# A minibinder against methionine--tRNA ligase

The target, from methionine--tRNA ligase: MMDNITFEDFQKMDLRVAEIISCEDVEGADKLYKLTIDVGEVRTIVAGIKQFYKKEALVGKKIVVVANLEPRKIRGIMSHGMLLAASNDSHTSVVLLTLDKDIASGSRIS

The starting binder: SEEMRRIIAELKELREEYEDMVKQRGKEMAVFFLFGDGPESYLRKQGASPEEIKALLNKFFPELQ

Co-folded model of the target and the binder:
């Protein structure tokens, strides 16, 4: 369904290992967490995974993020990046990408 | 009322965020991120009456009705 891309196009994405430092509810937004992450630097992202993960399951977890996504204001919060997750077509199952073995936060993924 | 003014101010901000998100990720994702289970559910949780919800959505989000 999707066209091929070049390796150069793939390299435009800055994919990084990030560690979730903290997880907060977003007022008025039942589906969202505000995540503070360490991606080699500390930043905030907003993620729609609250239905699938409790906060205690997230804090300390290493995830995969697109670190160079254009910032976006979501529910008044500036989101600087996007985590990657696998989901089924109906979005009844959403599963975070994580690292099989320990590696430093901010490590590049290619 | 002061509560209604607060709701209206929030809807103005949400309208801006919605338009930006629709352009890049589409209507369904924008509704999911900004309203969760939908704009009616969101406004009910903010304390708006059924009549107020209808009026507010007609004004700020007519395409979601």
């Amino acid at each position: 369904m999707m066209d091929n891309i070049t390796f150069e196009d793939f390299q435009k994405m800055d994919l990084r290992v990030a560690e979730i430092i903290s997880c907060e509810d977003v007022e008025g937004a039942d589906k969202l967490y505000k995540l503070t992450i360490d991606v080699g630097e500390v930043r905030t992202i907003v993620a729609g995974i609250k239905q699938f993960y409790k906060k205690e399951a997230l804090v300390g977890k290493k995830i995969v993020v697109v670190a160079n996504l254009e910032p976006r204001k979501i529910r008044g919060i500036m989101s600087h990046g996007m985590l990657l997750a696998a989901s089924n077509d109906s979005h009844t199952s959403v599963v975070l990408l994580t690292l099989d073995k320990d590696i430093a936060s901010g490590s590049r993924i290619s | 009322s002061e509560e209604m003014r607060r709701i209206i101010a929030e809807l103005k901000e949400l309208r801006e965020e919605y338009e930006d998100m629709v352009k890049q990720r589409g209507k369904e994702m924008a509704v999911f991120f900004l309203f969760g289970d939908g704009p009616e559910s969101y406004l009910r949780k903010q304390g708006a009456s059924p009549e107020e919800i209808k009026a507010l959505l007609n004004k700020f989000f007519p395409e979601l009705q």

The site comprises the target's strand residues R72, K73 and I74, flanked by loop residues E70, P71, R75 and G76, with further loops supplying G28, D30, K31, L32 and G48. Three binder helices and a connecting loop face this surface.

All structures and outcomes here are computed, and none has been checked by experiment. Each design is built on and compared with the working design, the best so far, which changes only where stated.

## Helix 1 and the target strand

The binder with E17R is predicted to fall far below the starting design. Binder E17 lies against target K73, I74 and R75 and hydrogen-bonds to the backbone of R75 and G76. Arginine yields no reliable pose, plausibly because it cannot accept those bonds and brings positive charge to a basic patch.

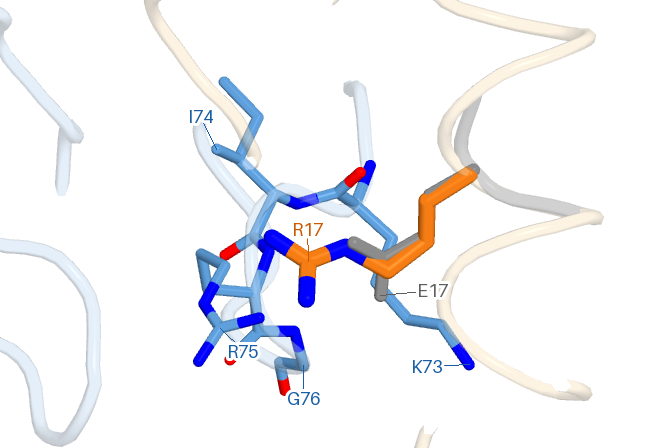
E17R, overlaid on the earlier pose by target K73, I74, R75 and G76, with the old side chain gray, the new one orange and target residues blue. Only one of the repeated predictions is pictured each time, with dashes for its possible hydrogen bonds; the description keeps to bonds found in a majority of the models.

With L14K+D20Y+Q24Y, the target is expected to find a much looser partner. Binder L14 rests on target R75, while D20 and Q24 hold R72 by a salt bridge and a hydrogen bond. The model finds no convincing placement; charge repulsion and two bulky rings could both contribute.

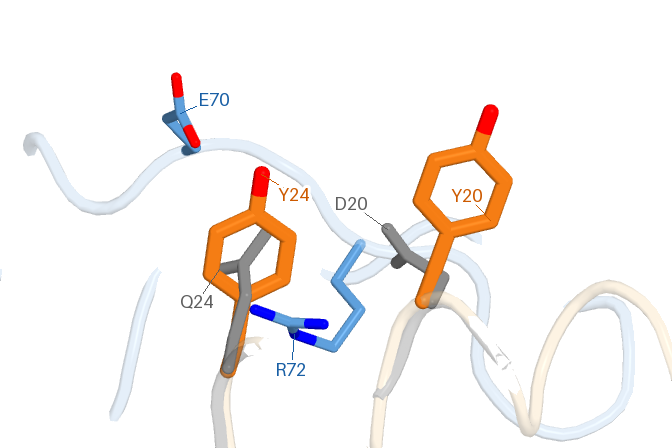
Q24Y and D20Y, overlaid on the earlier pose by target E70 and R72.

Our model estimates that E17D+Q24L sharply diminishes binding, leaving the pose uncertain. Aspartate keeps the charge but may be too short to reach the target backbone, and leucine cannot hydrogen-bond to target R72.

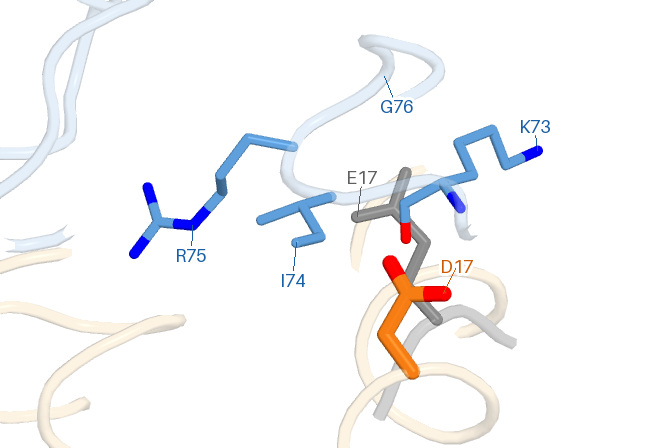
E17D beside target K73, I74, R75 and G76.

## The loop and helix 3

The G36A+K45Y variant is predicted to bind far less strongly, again without a dependable pose. In the binder's loop, G36 only grazes target K31, but may need glycine's backbone freedom. On helix 3, tyrosine cannot keep K45's salt bridge to target D30.

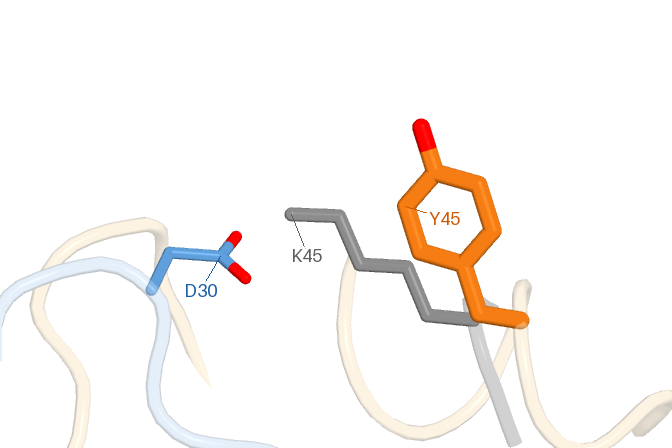
K45Y, overlaid on the earlier pose by target D30.

Our calculations indicate that E10D+K45D strongly disfavors complex formation, and no clear pose emerges. Binder E10, on helix 1, has no steady contact here, so suspicion falls on D45, which would set an acid against target D30.

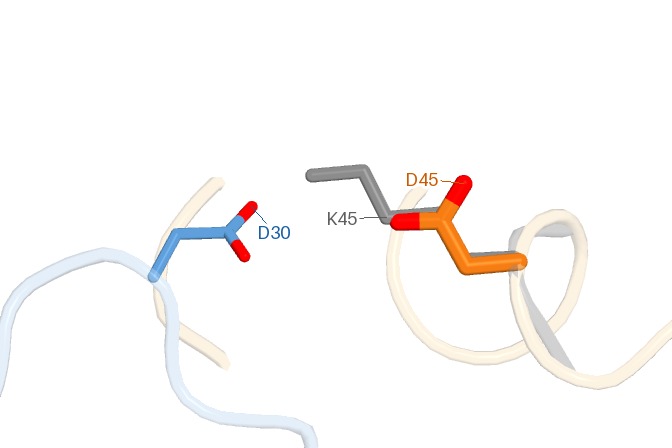
K45D, overlaid on the earlier pose by target D30.

## Around target R72 and I74

The binder with M21L+R25Q+Y42S is predicted to outbind the working design by a wide margin. On helix 1, L21 covers target R72 as well as the I74 that methionine touched. Binder R25 merely brushed target L69 and M82, whereas Q25 lies against R72 and hydrogen-bonds to it.

Binder S42 gives up most of tyrosine's contact with target R75, L34 stops packing there, and D20 loses its salt bridge to R72. A neutral, snug surround for R72 may outweigh these losses, though no single replacement can be credited. This becomes the working design.

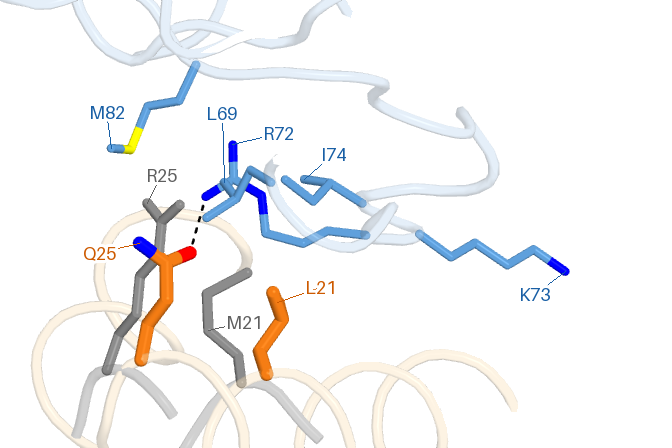
M21L and R25Q among target L69, R72, K73, I74 and M82.

With L21M+Q25M+S42Y, the target is expected to find a looser partner. Binder M21 touches only target I74, and M25 packs against R72 without a hydrogen bond. Binder Y42 regains target R75, and L34 shifts from I74 to R75, apparently without making up the difference.

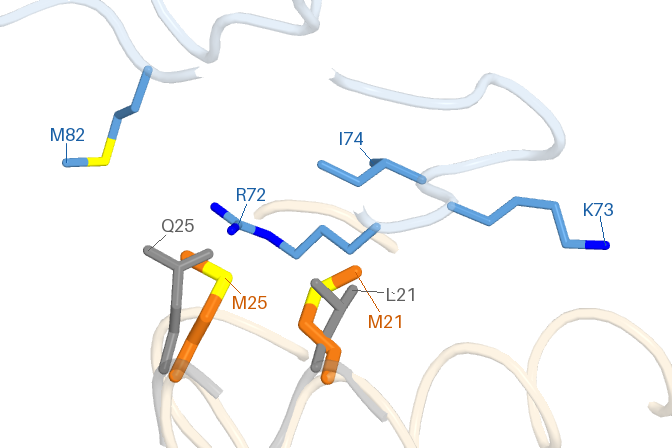
L21M and Q25M among target R72, K73, I74 and M82.

## The loop, helix 2 and their neighbors

Our model estimates that E13Q+D37E diminishes binding. On helix 1, Q13 adds only a glancing touch to target R75 and G76. Binder D37 pairs with target K31, but the longer E37 ends up against the like-charged D30, and binder K45 loses its bridge to D30. The loop's acid seems to need precise placement.

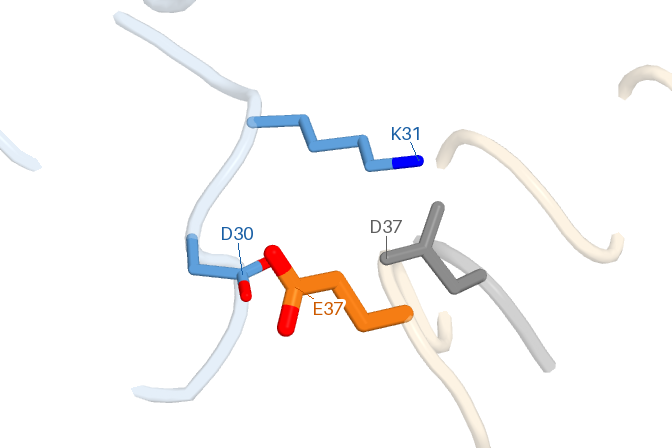
D37E beside target D30 and K31.

The G36Y variant is predicted to bind far less strongly and has no trustworthy pose. The glycine barely reaches target D30 and K31, so there is little contact to lose. As with the alanine earlier, a side chain may crowd or strain the binder's loop.

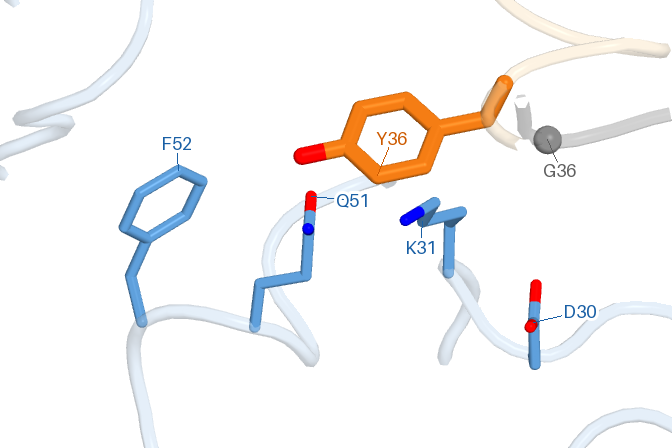
G36Y, overlaid on the earlier pose by target D30, K31, Q51 and F52.

Our calculations indicate that Q24K+F32K+G38D disfavors complex formation. Binder Q24 by now hydrogen-bonds to the backbone of target P71; lysine keeps that bond and adds contact with E70. Binder position 38 stays clear of the target. The likeliest cost is on helix 2, where F32 lies against target K31 and G48 and lysine holds neither.

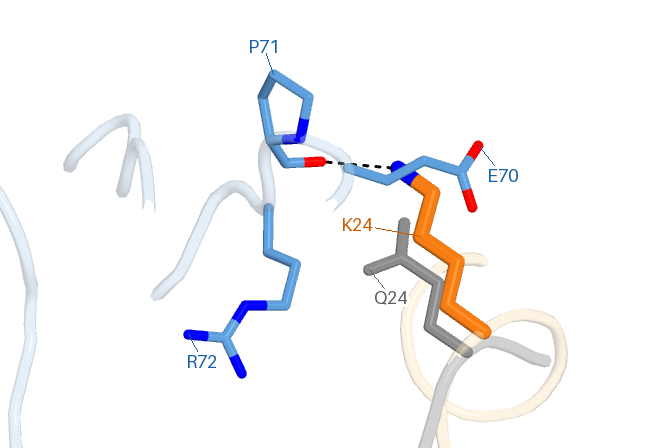
Q24K beside target E70, P71 and R72.

The binder with E17D+Q24K+F33E is predicted to underperform badly, with no settled pose. Besides shortening E17 again, it puts a charge where binder F33 nestles against target L32, R72 and I74, a largely greasy contact that probably suits glutamate poorly.

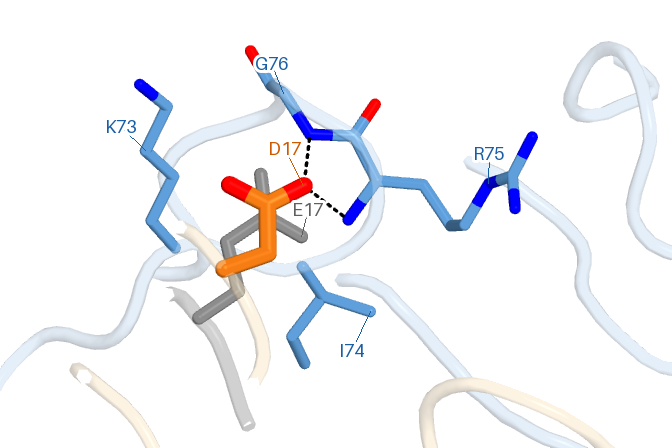
E17D beside target K73, I74, R75 and G76.

With Q24H+F32I, the target is expected to find a much looser partner. Binder H24 trades the target's P71 backbone for R72, and I32 scarcely reaches K31. Binder E13 and D20 gain salt bridges and D37 a backbone hydrogen bond, but L21 leaves target R72 and K45 leaves D30. Extra polar contacts seem a poor substitute for the lost packing.

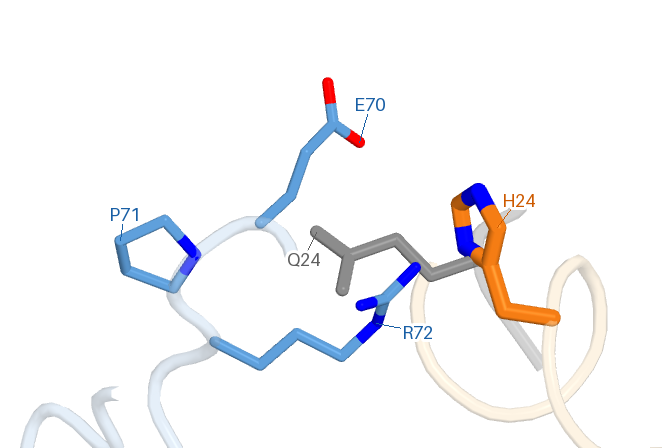
Q24H beside target E70, P71 and R72.

Our model estimates that L34N greatly diminishes binding, leaving no credible pose. Binder L34 packs against target I74 while its backbone hydrogen-bonds to R75. Asparagine has the same backbone, so the loss probably reflects the missing hydrophobic side chain.

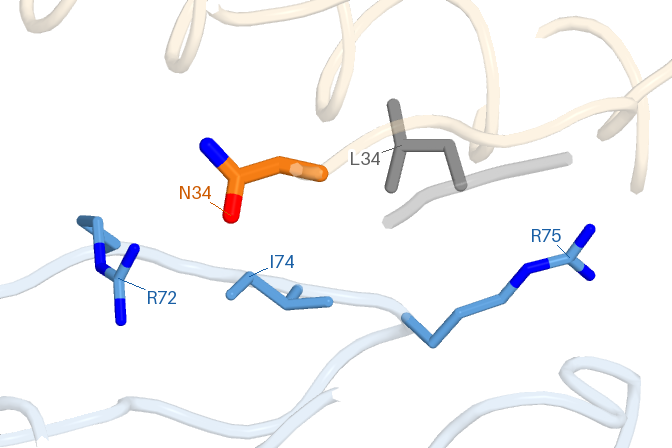
L34N, overlaid on the earlier pose by target R72, I74 and R75.

## Along helix 1 and across to helices 2 and 3

The E13M variant is predicted to bind more strongly. Binder E13 has no steady partner, whereas methionine settles against target R75. Arginine's long hydrocarbon stem offers a packing surface, which probably explains the gain. M13 joins the working design.

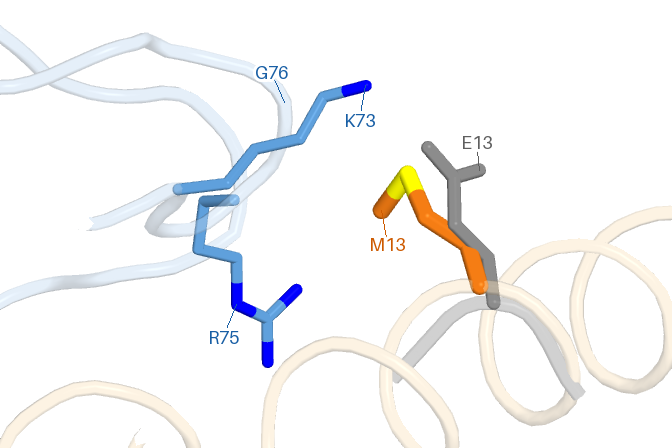
E13M beside target K73, R75 and G76.

Our calculations indicate that L14F is roughly neutral toward complex formation. Both side chains rest on target R75, so the ring seems to add little. Binder Q24 gains contact with target R72 while L34 loses I74. Leucine stays.

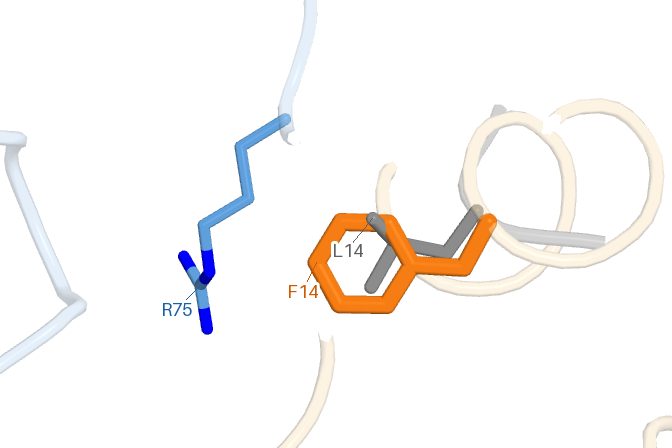
L14F beside target R75.

The binder with E3L+S41E is predicted to outbind the working design. Neither position, on helices 1 and 3 respectively, steadily touches the target before or after, so contacts do not explain the gain. Both replacements are carried forward.

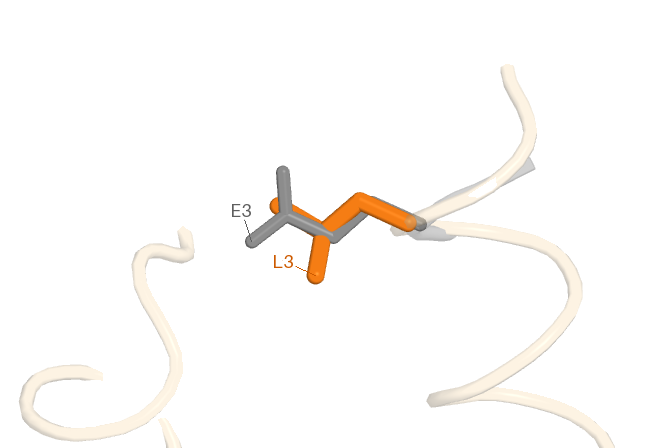
E3L, with no target residue near enough to draw.

With L21H+Q24M, the target is expected to find a much looser partner. Binder H21 still touches target R72 and I74, and M24 lies against E70 and R72 but cannot keep the bond to P71's backbone. That missing bond, or a polar ring against I74, could be responsible.

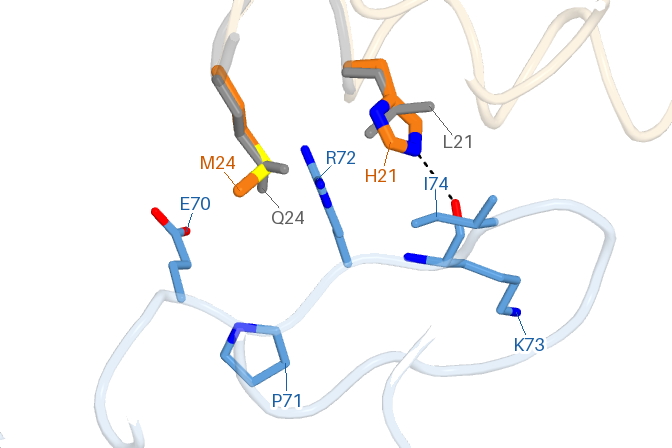
L21H and Q24M among target E70, P71, R72, K73 and I74.

Our model estimates that E17T+F32Y severely diminishes binding, and the pose becomes uncertain. Threonine has neither the reach nor the charge of binder E17, and tyrosine adds a hydroxyl to the ring facing target K31 and G48. Either could be at fault.

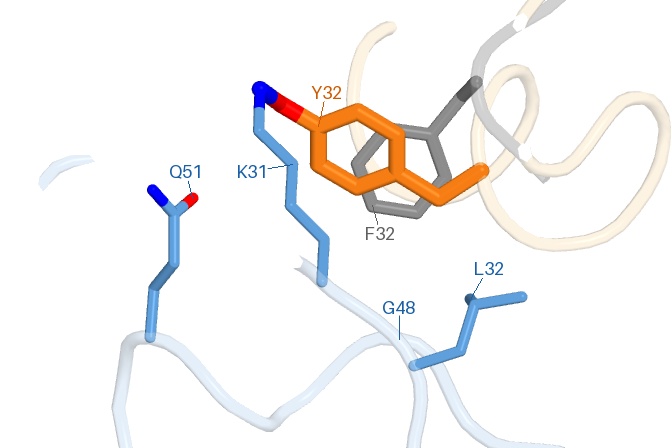
F32Y, overlaid near target K31, L32, G48 and Q51.

The L21A+F33Y+L34Y variant is predicted to bind far less strongly, with no reliable placement. All three original binder side chains meet target I74. Shrinking one and giving the others larger, hydroxyl-bearing side chains probably spoils that shared hydrophobic fit.

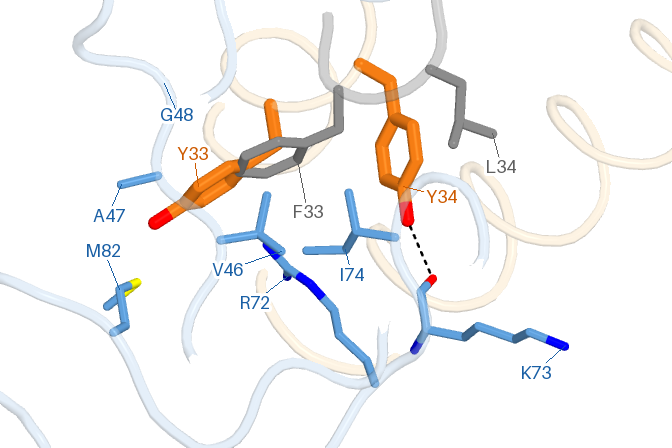
F33Y and L34Y, overlaid near target V46, A47, G48, R72, K73, I74 and M82.

## The complete interface

The best design carries E3L+E13M+M21L+R25Q+S41E+Y42S. It has a confidently modelled interface and is predicted to bind far better than the start.

Its sequence: SELMRRIIAELKMLREEYEDLVKQQGKEMAVFFLFGDGPEESLRKQGASPEEIKALLNKFFPELQ

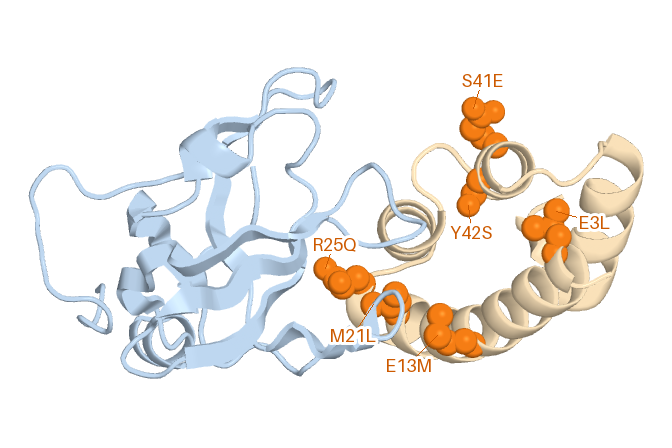
The final complex, with the target pale blue, the binder pale orange and side chains that differ from the start as orange spheres.

The predictions favor a hydrophobic cluster of binder L21, F33 and L34 around target I74, with F32 against target K31 and G48. They favor full-length glutamate at binder 17, bonded to the backbone of target R75 and G76. Target R75 takes nonpolar packing from binder M13 and L14, where phenylalanine also serves, and in the final model a salt bridge from E10.

At the edges, the favored arrangement has binder Q25 bonded to target R72 and Q24 to the P71 backbone. Binder D37 and K45 meet the opposite charges of target K31 and D30, with glycine kept at binder 36.

Single replacements argue against arginine at binder 17, asparagine at 34 and tyrosine at 36. Combined replacements suggest, less firmly, avoiding shorter side chains at 17, polar groups around target I74, loss of the ring at binder 32, and acids crowding target D30.